Side-chain changes in an antibody Fv designed against a MarR family regulator

The target was a MarR family transcriptional regulator: MDKKALLFEMIRKRSEKSFSDGGDGFVFASMLSFDVGLNSRIVKRMLDSAVRTGLLEKVDRGIGREHKYRVTQQFTQLIH

The starting Fv, numbered sequentially along each chain, was: VH: QVQLVQSGAEVKKPGASVKVSCKAFGYDFDFPFMHWVRQAPGQGLEWVGWILDLIDEIRYAQKFQGRVTMTRDTSISTAYMELSRLRSDDTAVYYCARSVNIRKGNLDSWGQGTMVTVSS VL: DIQMTQSPSSVSASVGDRVTIACQASQYSSSPANWYQQRPGKAPQLLIYATSRRESGVPSRFSGSGSGTDFTLTINSLQPEDFATYYCQQNHNGPFTFGGGTKLEIK

Predicted complex (target, then binder):
Amino acid sequence: MDKKALLFEMIRKRSEKSFSDGGDGFVFASMLSFDVGLNSRIVKRMLDSAVRTGLLEKVDRGIGREHKYRVTQQFTQLIH
Amino acid sequence: QVQLVQSGAEVKKPGASVKVSCKAFGYDFDFPFMHWVRQAPGQGLEWVGWILDLIDEIRYAQKFQGRVTMTRDTSISTAYMELSRLRSDDTAVYYCARSVNIRKGNLDSWGQGTMVTVSS
Amino acid sequence: DIQMTQSPSSVSASVGDRVTIACQASQYSSSPANWYQQRPGKAPQLLIYATSRRESGVPSRFSGSGSGTDFTLTINSLQPEDFATYYCQQNHNGPFTFGGGTKLEIK
Repeated sequence: MDKKALLFEMIRKRSEKSFSDGGDGFVFASMLSFDVGLNSRIVKRMLDSAVRTGLLEKVDRGIGREHKYRVTQQFTQLIH
Repeated sequence: QVQLVQSGAEVKKPGASVKVSCKAFGYDFDFPFMHWVRQAPGQGLEWVGWILDLIDEIRYAQKFQGRVTMTRDTSISTAYMELSRLRSDDTAVYYCARSVNIRKGNLDSWGQGTMVTVSS
Repeated sequence: DIQMTQSPSSVSASVGDRVTIACQASQYSSSPANWYQQRPGKAPQLLIYATSRRESGVPSRFSGSGSGTDFTLTINSLQPEDFATYYCQQNHNGPFTFGGGTKLEIK
């Protein structure tokens, strides 16, 4: 099983569910680490790479606070 | 300092297949969007497609749908393009090129090109 | 089906001249236009990105502008090394599209 593929599947599903529930689409990195069984450092590195590509956007919540991420419209349009 | 190095020139008969490789060097270990762009002799640039390792996504130009396959081997930082059922109008230089941001889409690094000649 | 129409297809000019190359997309994209220079026998090189920003090492005589579906590349005070072929390009929500090219020749 490709853990990278699972990570991006999971953030897509969770962002979309958040939007459909009236939320803002943001998902904590720790939830995604749990979903895929990878440590948070590895997950954060992959998610930050996706932010650089424009597939995700990030809210930097400051020192000591967990980062959260959501899919961009570009990502959604790319896979649909 | 990103460098893309492609495999050597190929001469093929109509109906055959060709597989071109593109190896990446430098500090871009994520292997962002890798594009393939071709140029027939004396002609303009034609986008063939891209592969994105990060989310396992591929796009082909509609003209090449069904004849082109793009793959990669991340362990050796190498992308591949295979074009099947070759015909003489596939004679071209094939370039790999890199982009990072999906929206901006600038191709900031290019391979040296691989000449593929299809002749009977 | 998305096209970028580039004009002129060729232009003959002298050292010191000002040249303007136009590029028009058949559909709007929120993505910026990019411009490439290709010297004979060489791979293309990025010249202008984000519609108007020069790539590192590109002389200030090159400038880009535009919005919507209409983009231009301007070369002020042509130099001998500027005689090459120029391409515009845009990402149209996944597929990439190049203009047909403009060959700039010495008069």

All structures and binding outcomes described here were computed, not measured.

In the first trial, heavy N101D was predicted to tighten binding. Asn101, in CDR-H3, had hydrogen-bonded to the backbone of target Arg52, whereas the aspartate only grazed target Arg52, Thr53 and Gly54. Heavy Arg103 also settled against target Gly54. A negative charge near the target arginine may have outweighed the lost bond. This design became the reference, the best so far and the basis for further changes.

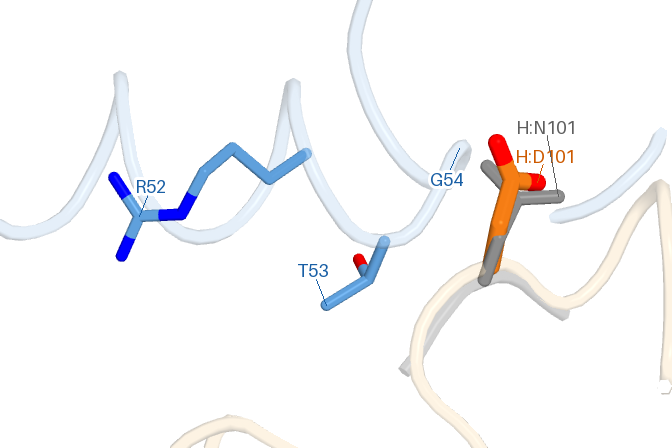
Heavy N101D, with the old side chain in gray, the new in orange and target Arg52, Thr53 and Gly54 in blue. Throughout, dashed lines are the polar contacts of just the one model drawn; the description keeps to bonds found in a majority of the models.

Modelling indicated that heavy F33Y weakened the interface. Phe33, in CDR-H1, had lightly touched target Thr53 and Leu78, while the tyrosine lay against Thr53 and hydrogen-bonded to its backbone. These added contacts did not explain the result, and phenylalanine was retained.

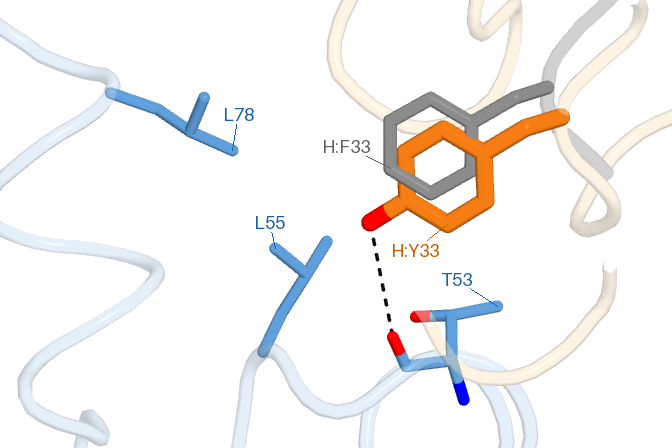
Heavy F33Y beside target Thr53, Leu55 and Leu78.

The computed consequence of heavy D101K was a loss in binding. Unlike the loosely placed aspartate, lysine packed against target Arg52 and bonded to its backbone, but heavy Arg103 left target Gly54. Bringing two positive charges together probably cost more than the closer contact returned.

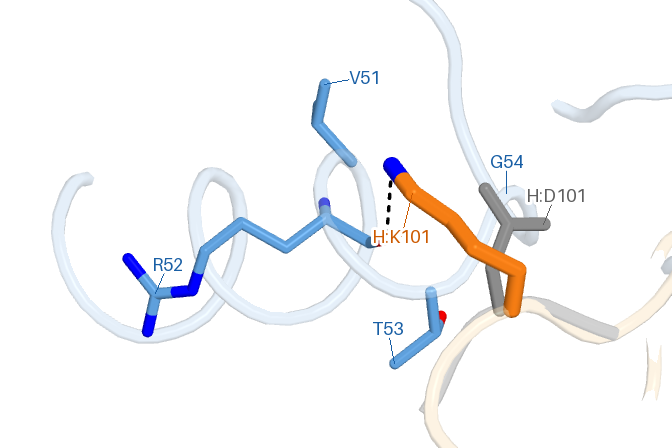
Heavy D101K near target Val51, Arg52, Thr53 and Gly54.

Grafting light G94L onto the reference loosened its predicted grip. Gly94, in CDR-L3, had just reached target Leu78, and leucine found no lasting contact. The loop may have needed the small size or backbone freedom of glycine.

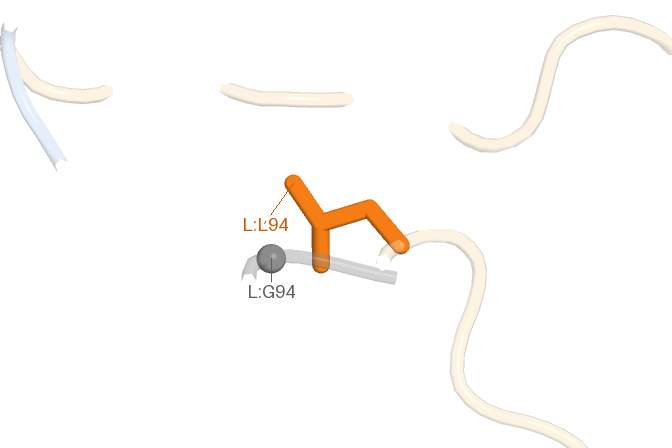
Light G94L, with the earlier binder superimposed on the new pose.

With heavy F31K, E57K and D101N together, the Fv was expected to bind more loosely. Lys31 exchanged the packing of Phe31 against target Ser49 for faint contact with target Arg52 and Thr53, and Lys57, like the glutamate, only brushed target Ile79. Asn101 recovered its bond to the backbone of target Arg52. Heavy Arg59 lost its hydrogen bond to the backbone of target Leu78, and heavy Arg103 its contact with target Gly54. The trial could not apportion the loss among the changes.

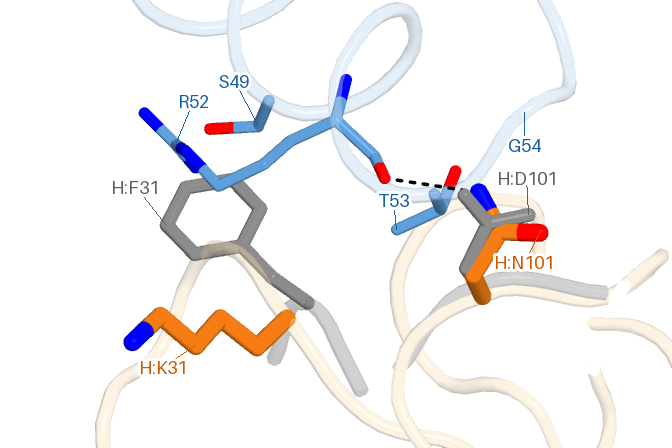
Heavy F31K and D101N with target Ser49, Arg52, Thr53 and Gly54.

The combination of heavy F33Q, D53Q and L54Y was detrimental to modelled binding. Neither glutamine held a contact, and the salt bridge from heavy Asp53 to target Lys4 disappeared. In CDR-H2, Leu54 had rested on target Phe8, Ser49 and Ala50; tyrosine instead met target Lys4, Phe8 and Met46, bonding to the Met46 backbone. Heavy Leu52 and Ile102 replaced heavy Ile55 against target Leu55. The larger ring may have fitted poorly, although it was not tested alone.

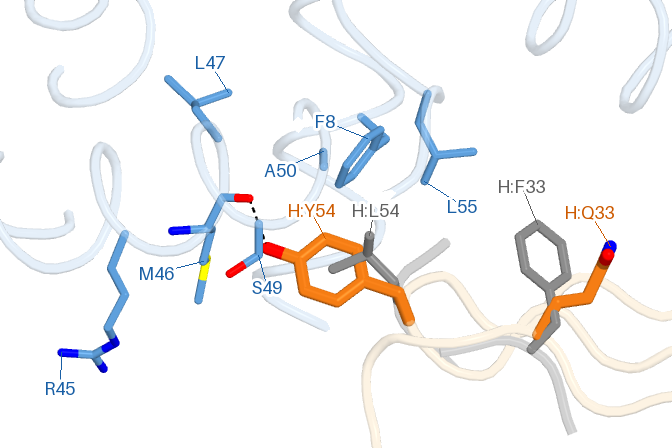
Heavy L54Y and F33Q among target residues including Phe8, Met46, Ser49, Ala50 and Leu55.

Adding heavy F31K alone was predicted to weaken binding. The phenyl ring had lain against target Ser49, and lysine offered no stable contact in exchange. Its positive charge was probably also unwelcome near target Arg52.

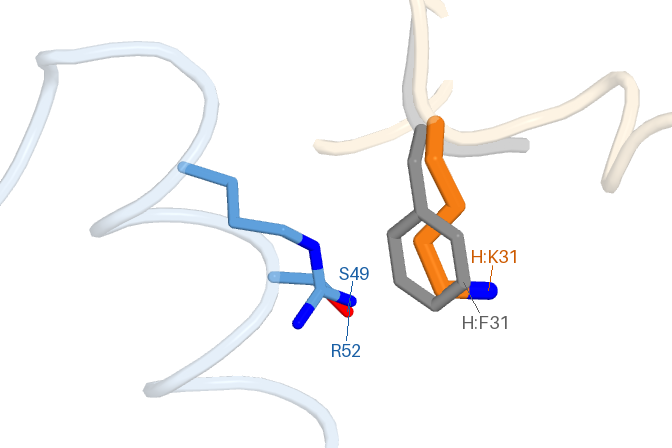
Heavy F31K beside target Ser49 and Arg52.

According to the model, heavy W50L weakened the interface. Trp50, in CDR-H2, had packed against target Leu78, which the shorter leucine did not engage. Heavy Glu57 moved against Leu78, and heavy Phe33 replaced heavy Ile55 at target Leu55, but these adjustments apparently could not substitute for the broad indole surface.

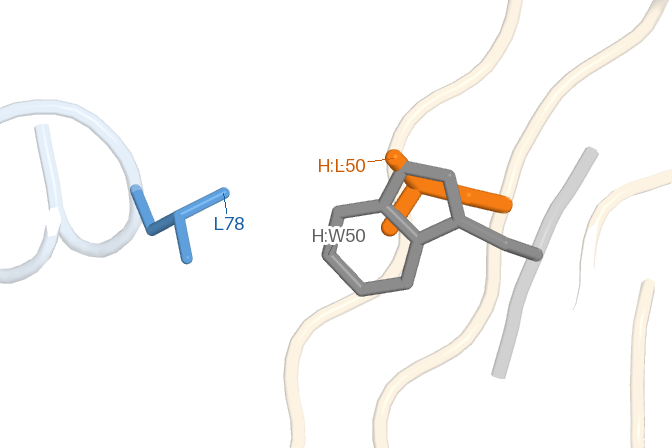
Heavy W50L and target Leu78.

For heavy D53A, E57M and D101N, the predicted result was less favorable complex formation. Ala53 gave up the salt bridge to target Lys4. Met57 packed against target Phe75 and Leu78, where glutamate had only skimmed Ile79, and Asn101 bonded to the backbone of target Arg52 and leaned on Thr53. The pose also shifted, separating heavy Leu54, Ile55 and Arg59 from target Ala50, Leu55 and Leu78, respectively, so the individual effects were unclear.

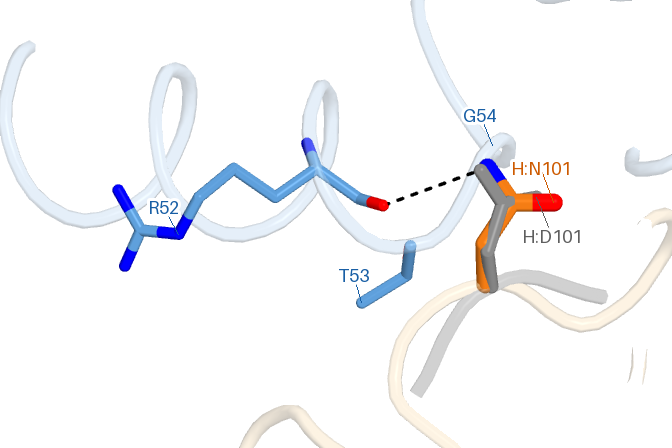
Heavy D101N with target Arg52, Thr53 and Gly54.

Placing heavy I55A in the reference left its computed grip about the same. Ile55, in CDR-H2, had contacted target Phe8, Leu55 and Phe75, of which alanine kept only Phe8. Heavy Arg59 and Ile102 also lost contacts, but gains elsewhere, including a hydrogen bond from heavy Glu57 to the backbone of target His80, may have compensated. The change was not kept.

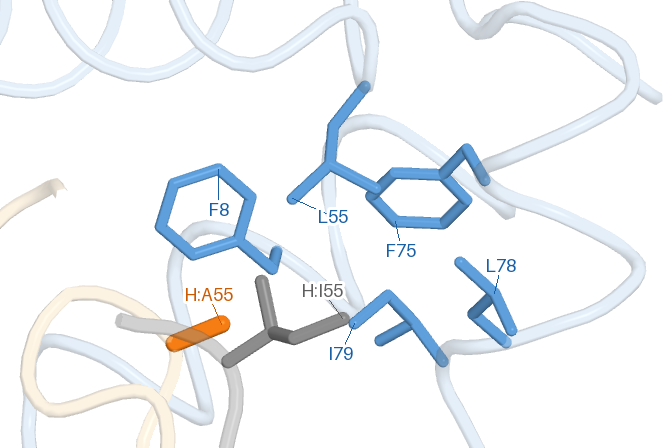
Heavy I55A among target Phe8, Leu55, Phe75, Leu78 and Ile79.

Carrying heavy F31D with light R54L and N91Q, the Fv was expected to bind more tightly. Where heavy Phe31 had simply rested on target Ser49, aspartate hydrogen-bonded to it and formed a salt bridge with target Arg52. Light position 54, in CDR-L2, had no stable contact before or after, and light Gln91, in CDR-L3, newly grazed target Gln74. Charge pairing was a plausible explanation, consistent with the earlier lysine result, but F31D was not isolated. All three changes entered the reference.

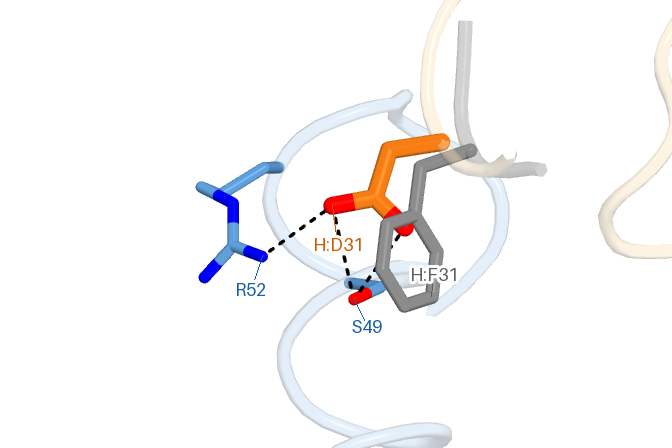
Heavy F31D beside target Ser49 and Arg52.

Heavy S99V was strongly detrimental to predicted binding. Neither residue at this CDR-H3 position engaged the target, yet heavy Leu54 left target Ser49, and both it and heavy Ile102 came against target Leu55. The branched valine may have disturbed the support of the loops; direct contacts did not explain so large a loss.

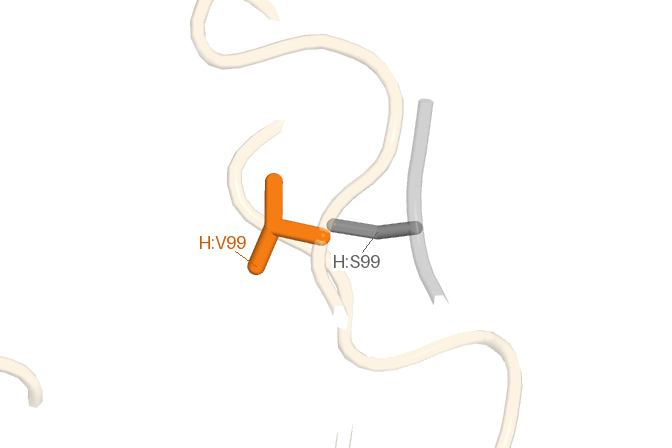
Heavy S99V, with no target residue near enough to be drawn.

Adding heavy P32A, F33Y and N106A was predicted to tighten binding. Ala32 made a faint new contact with target Thr53, and position 106 still had no stable contact. Tyr33 traded the packing of phenylalanine against target Leu78 for contact with Thr53 and a bond to its backbone. Heavy Asp31 and Arg59 gained packing against target Arg52 and Leu78, respectively, while heavy Asp53 lost its hydrogen bond and salt bridge to target Lys4. Since F33Y alone had been unfavorable, its value may have depended on its neighbors, perhaps on removing the rigid proline. All three changes were carried forward.

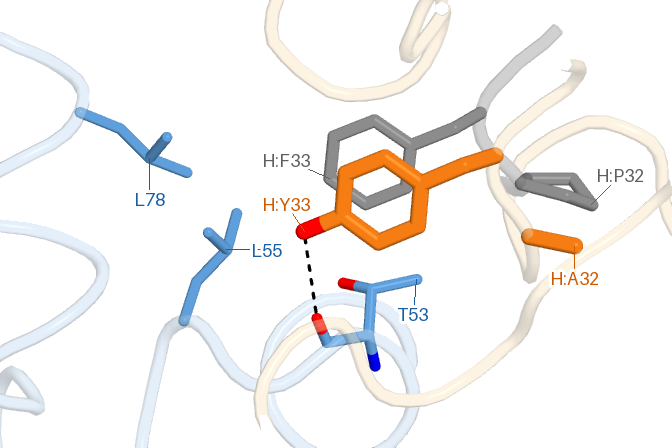
Heavy F33Y and P32A with target Thr53, Leu55 and Leu78.

Modelling indicated that heavy Y33W and D53A with light N93R greatly weakened the interface. Heavy Trp33 preserved the interactions with target Thr53 and added target Leu55 and Leu78, while heavy Ala53 lost a marginal contact with target Lys4. Light Arg93 lay against target Gln77. However, light Gln91 lost the hydrogen bond it made to target Gln74 in the reference, and heavy Arg59 no longer packed against target Leu78. No single change could be held responsible.

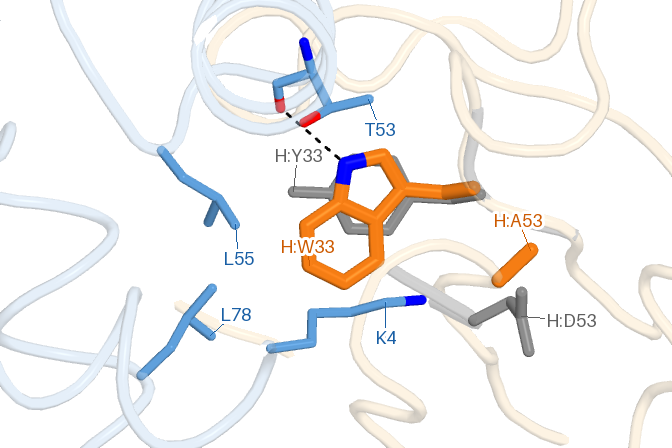
Heavy Y33W and D53A with target Lys4, Thr53, Leu55 and Leu78.

Light N93R by itself brought a computed loss in binding. Asn93, in CDR-L3, had lightly touched target Gln74, Gln77 and Leu78. Arginine again packed against Gln77, and the bond from light Gln91 to target Gln74 again vanished, suggesting that the long side chain disrupted it. The loss was smaller than in the preceding trial, implying that the heavy changes had contributed there.

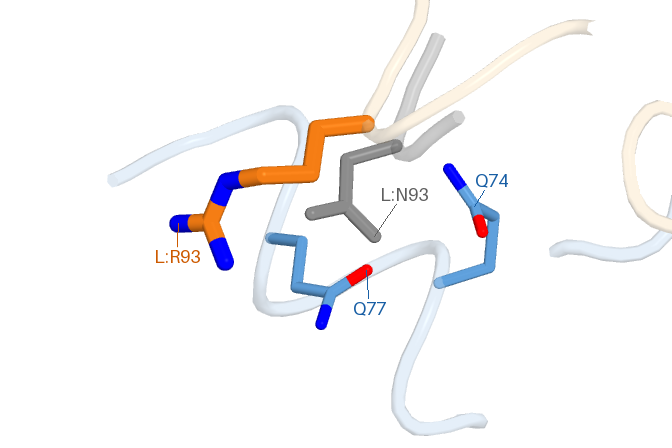
Light N93R beside target Gln74 and Gln77.

Grafting heavy D101N alone onto the reference greatly loosened its predicted grip. Both residues made a backbone-to-backbone hydrogen bond with target Arg52, and asparagine added packing against target Thr53 and Gly54. Despite new polar contacts from heavy Asp28 and Tyr33, the neighboring heavy Ile102 lost its backbone bond to target Thr53 and its packing against target Gly54 and Gln74. Aspartate therefore seemed to help seat CDR-H3 as well as to complement the local charge.

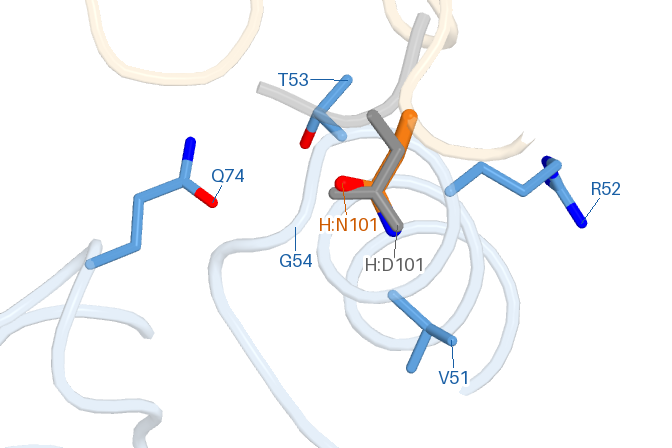
Heavy D101N with target Val51, Arg52, Thr53, Gly54 and Gln74.

With heavy E57M, the Fv was expected to bind more tightly. Glu57, in CDR-H2, had scarcely reached target Ile79, whereas methionine packed against target Leu78 in place of heavy Arg59. A flexible nonpolar side chain probably suited this hydrophobic part of the helix better than a carboxylate. The change, earlier part of an unfavorable combination, now entered the reference.

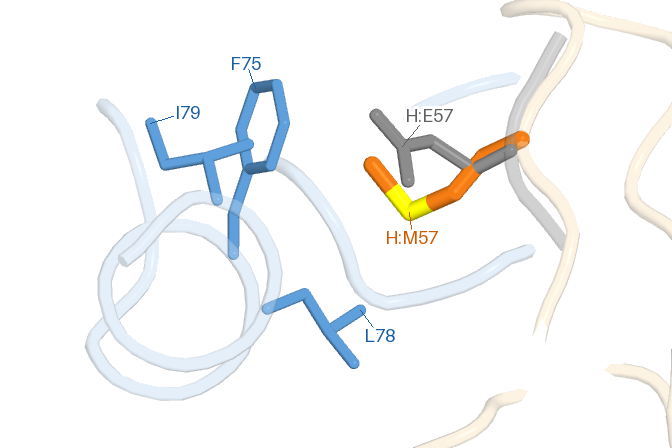
Heavy E57M beside target Phe75, Leu78 and Ile79.

Together, heavy D28Y, Y33T and L54V were strongly detrimental to modelled binding. Position 28 had no stable contact in either form, and Val54 retained the contacts of leucine. Thr33, however, lost both interactions with target Thr53, and the bond between light Gln91 and target Gln74 broke. Removal of the tyrosine was the most evident candidate, though it was not isolated.

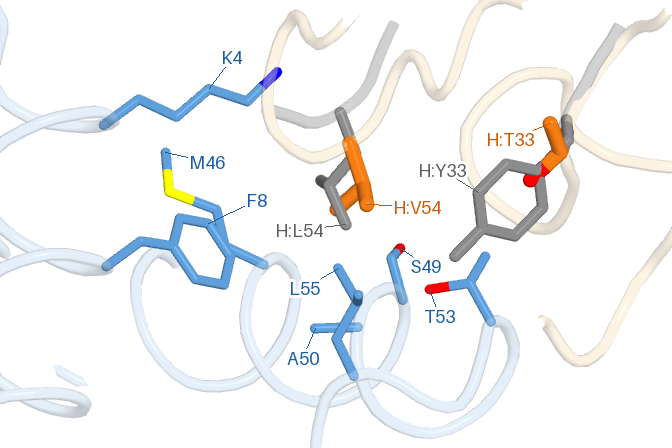
Heavy L54V and Y33T among target residues including Lys4, Phe8, Ser49, Ala50 and Thr53.

The best design was the reference obtained with E57M, and it was predicted to bind far better than the starting Fv. It carried heavy F31D, P32A, F33Y, E57M, N101D and N106A, with light R54L and N91Q: VH: QVQLVQSGAEVKKPGASVKVSCKAFGYDFDDAYMHWVRQAPGQGLEWVGWILDLIDMIRYAQKFQGRVTMTRDTSISTAYMELSRLRSDDTAVYYCARSVDIRKGALDSWGQGTMVTVSS VL: DIQMTQSPSSVSASVGDRVTIACQASQYSSSPANWYQQRPGKAPQLLIYATSRLESGVPSRFSGSGSGTDFTLTINSLQPEDFATYYCQQQHNGPFTFGGGTKLEIK

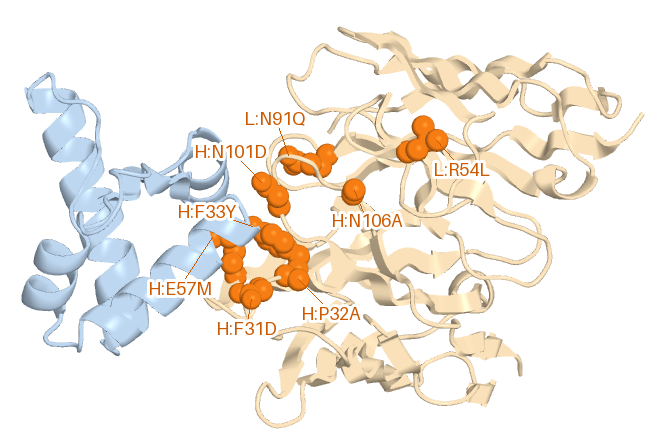
The final complex, with the target in pale blue, the binder in pale orange and side chains differing from the start as orange spheres.

Around target Ser49 and Arg52, the predictions favored short acidic side chains. Heavy Asp31 engaged both residues, and aspartate at heavy position 101 was the best-supported preference, outperforming asparagine twice and lysine once. The backbone of target Thr53 was held by heavy Ile102 and Tyr33, although tyrosine was favored only in a design that also carried heavy Asp31, Ala32 and Ala106.

The hydrophobic surface of the target called for nonpolar partners from CDR-H2: Trp50 and Met57 against target Leu78, Leu52 against target Leu55, and Leu54 against target Phe8 and Ala50. Heavy Ile55 covered target Phe8, Leu55 and Phe75 but tolerated reduction to alanine. Polar residues completed the interface, with heavy Arg59 bonding to the backbone of target Leu78, heavy Arg103 and light Gln91 meeting target Gln74, and light Asn93 resting on target Gln77.

The predictions argued against lysine near target Arg52, leucine in place of heavy Trp50, and bulkier replacements for heavy Ser99, light Asn93 or light Gly94. They favored matching the local charge and hydrophobicity of the target over simply adding contacts, which often came at the expense of those made by a neighboring residue.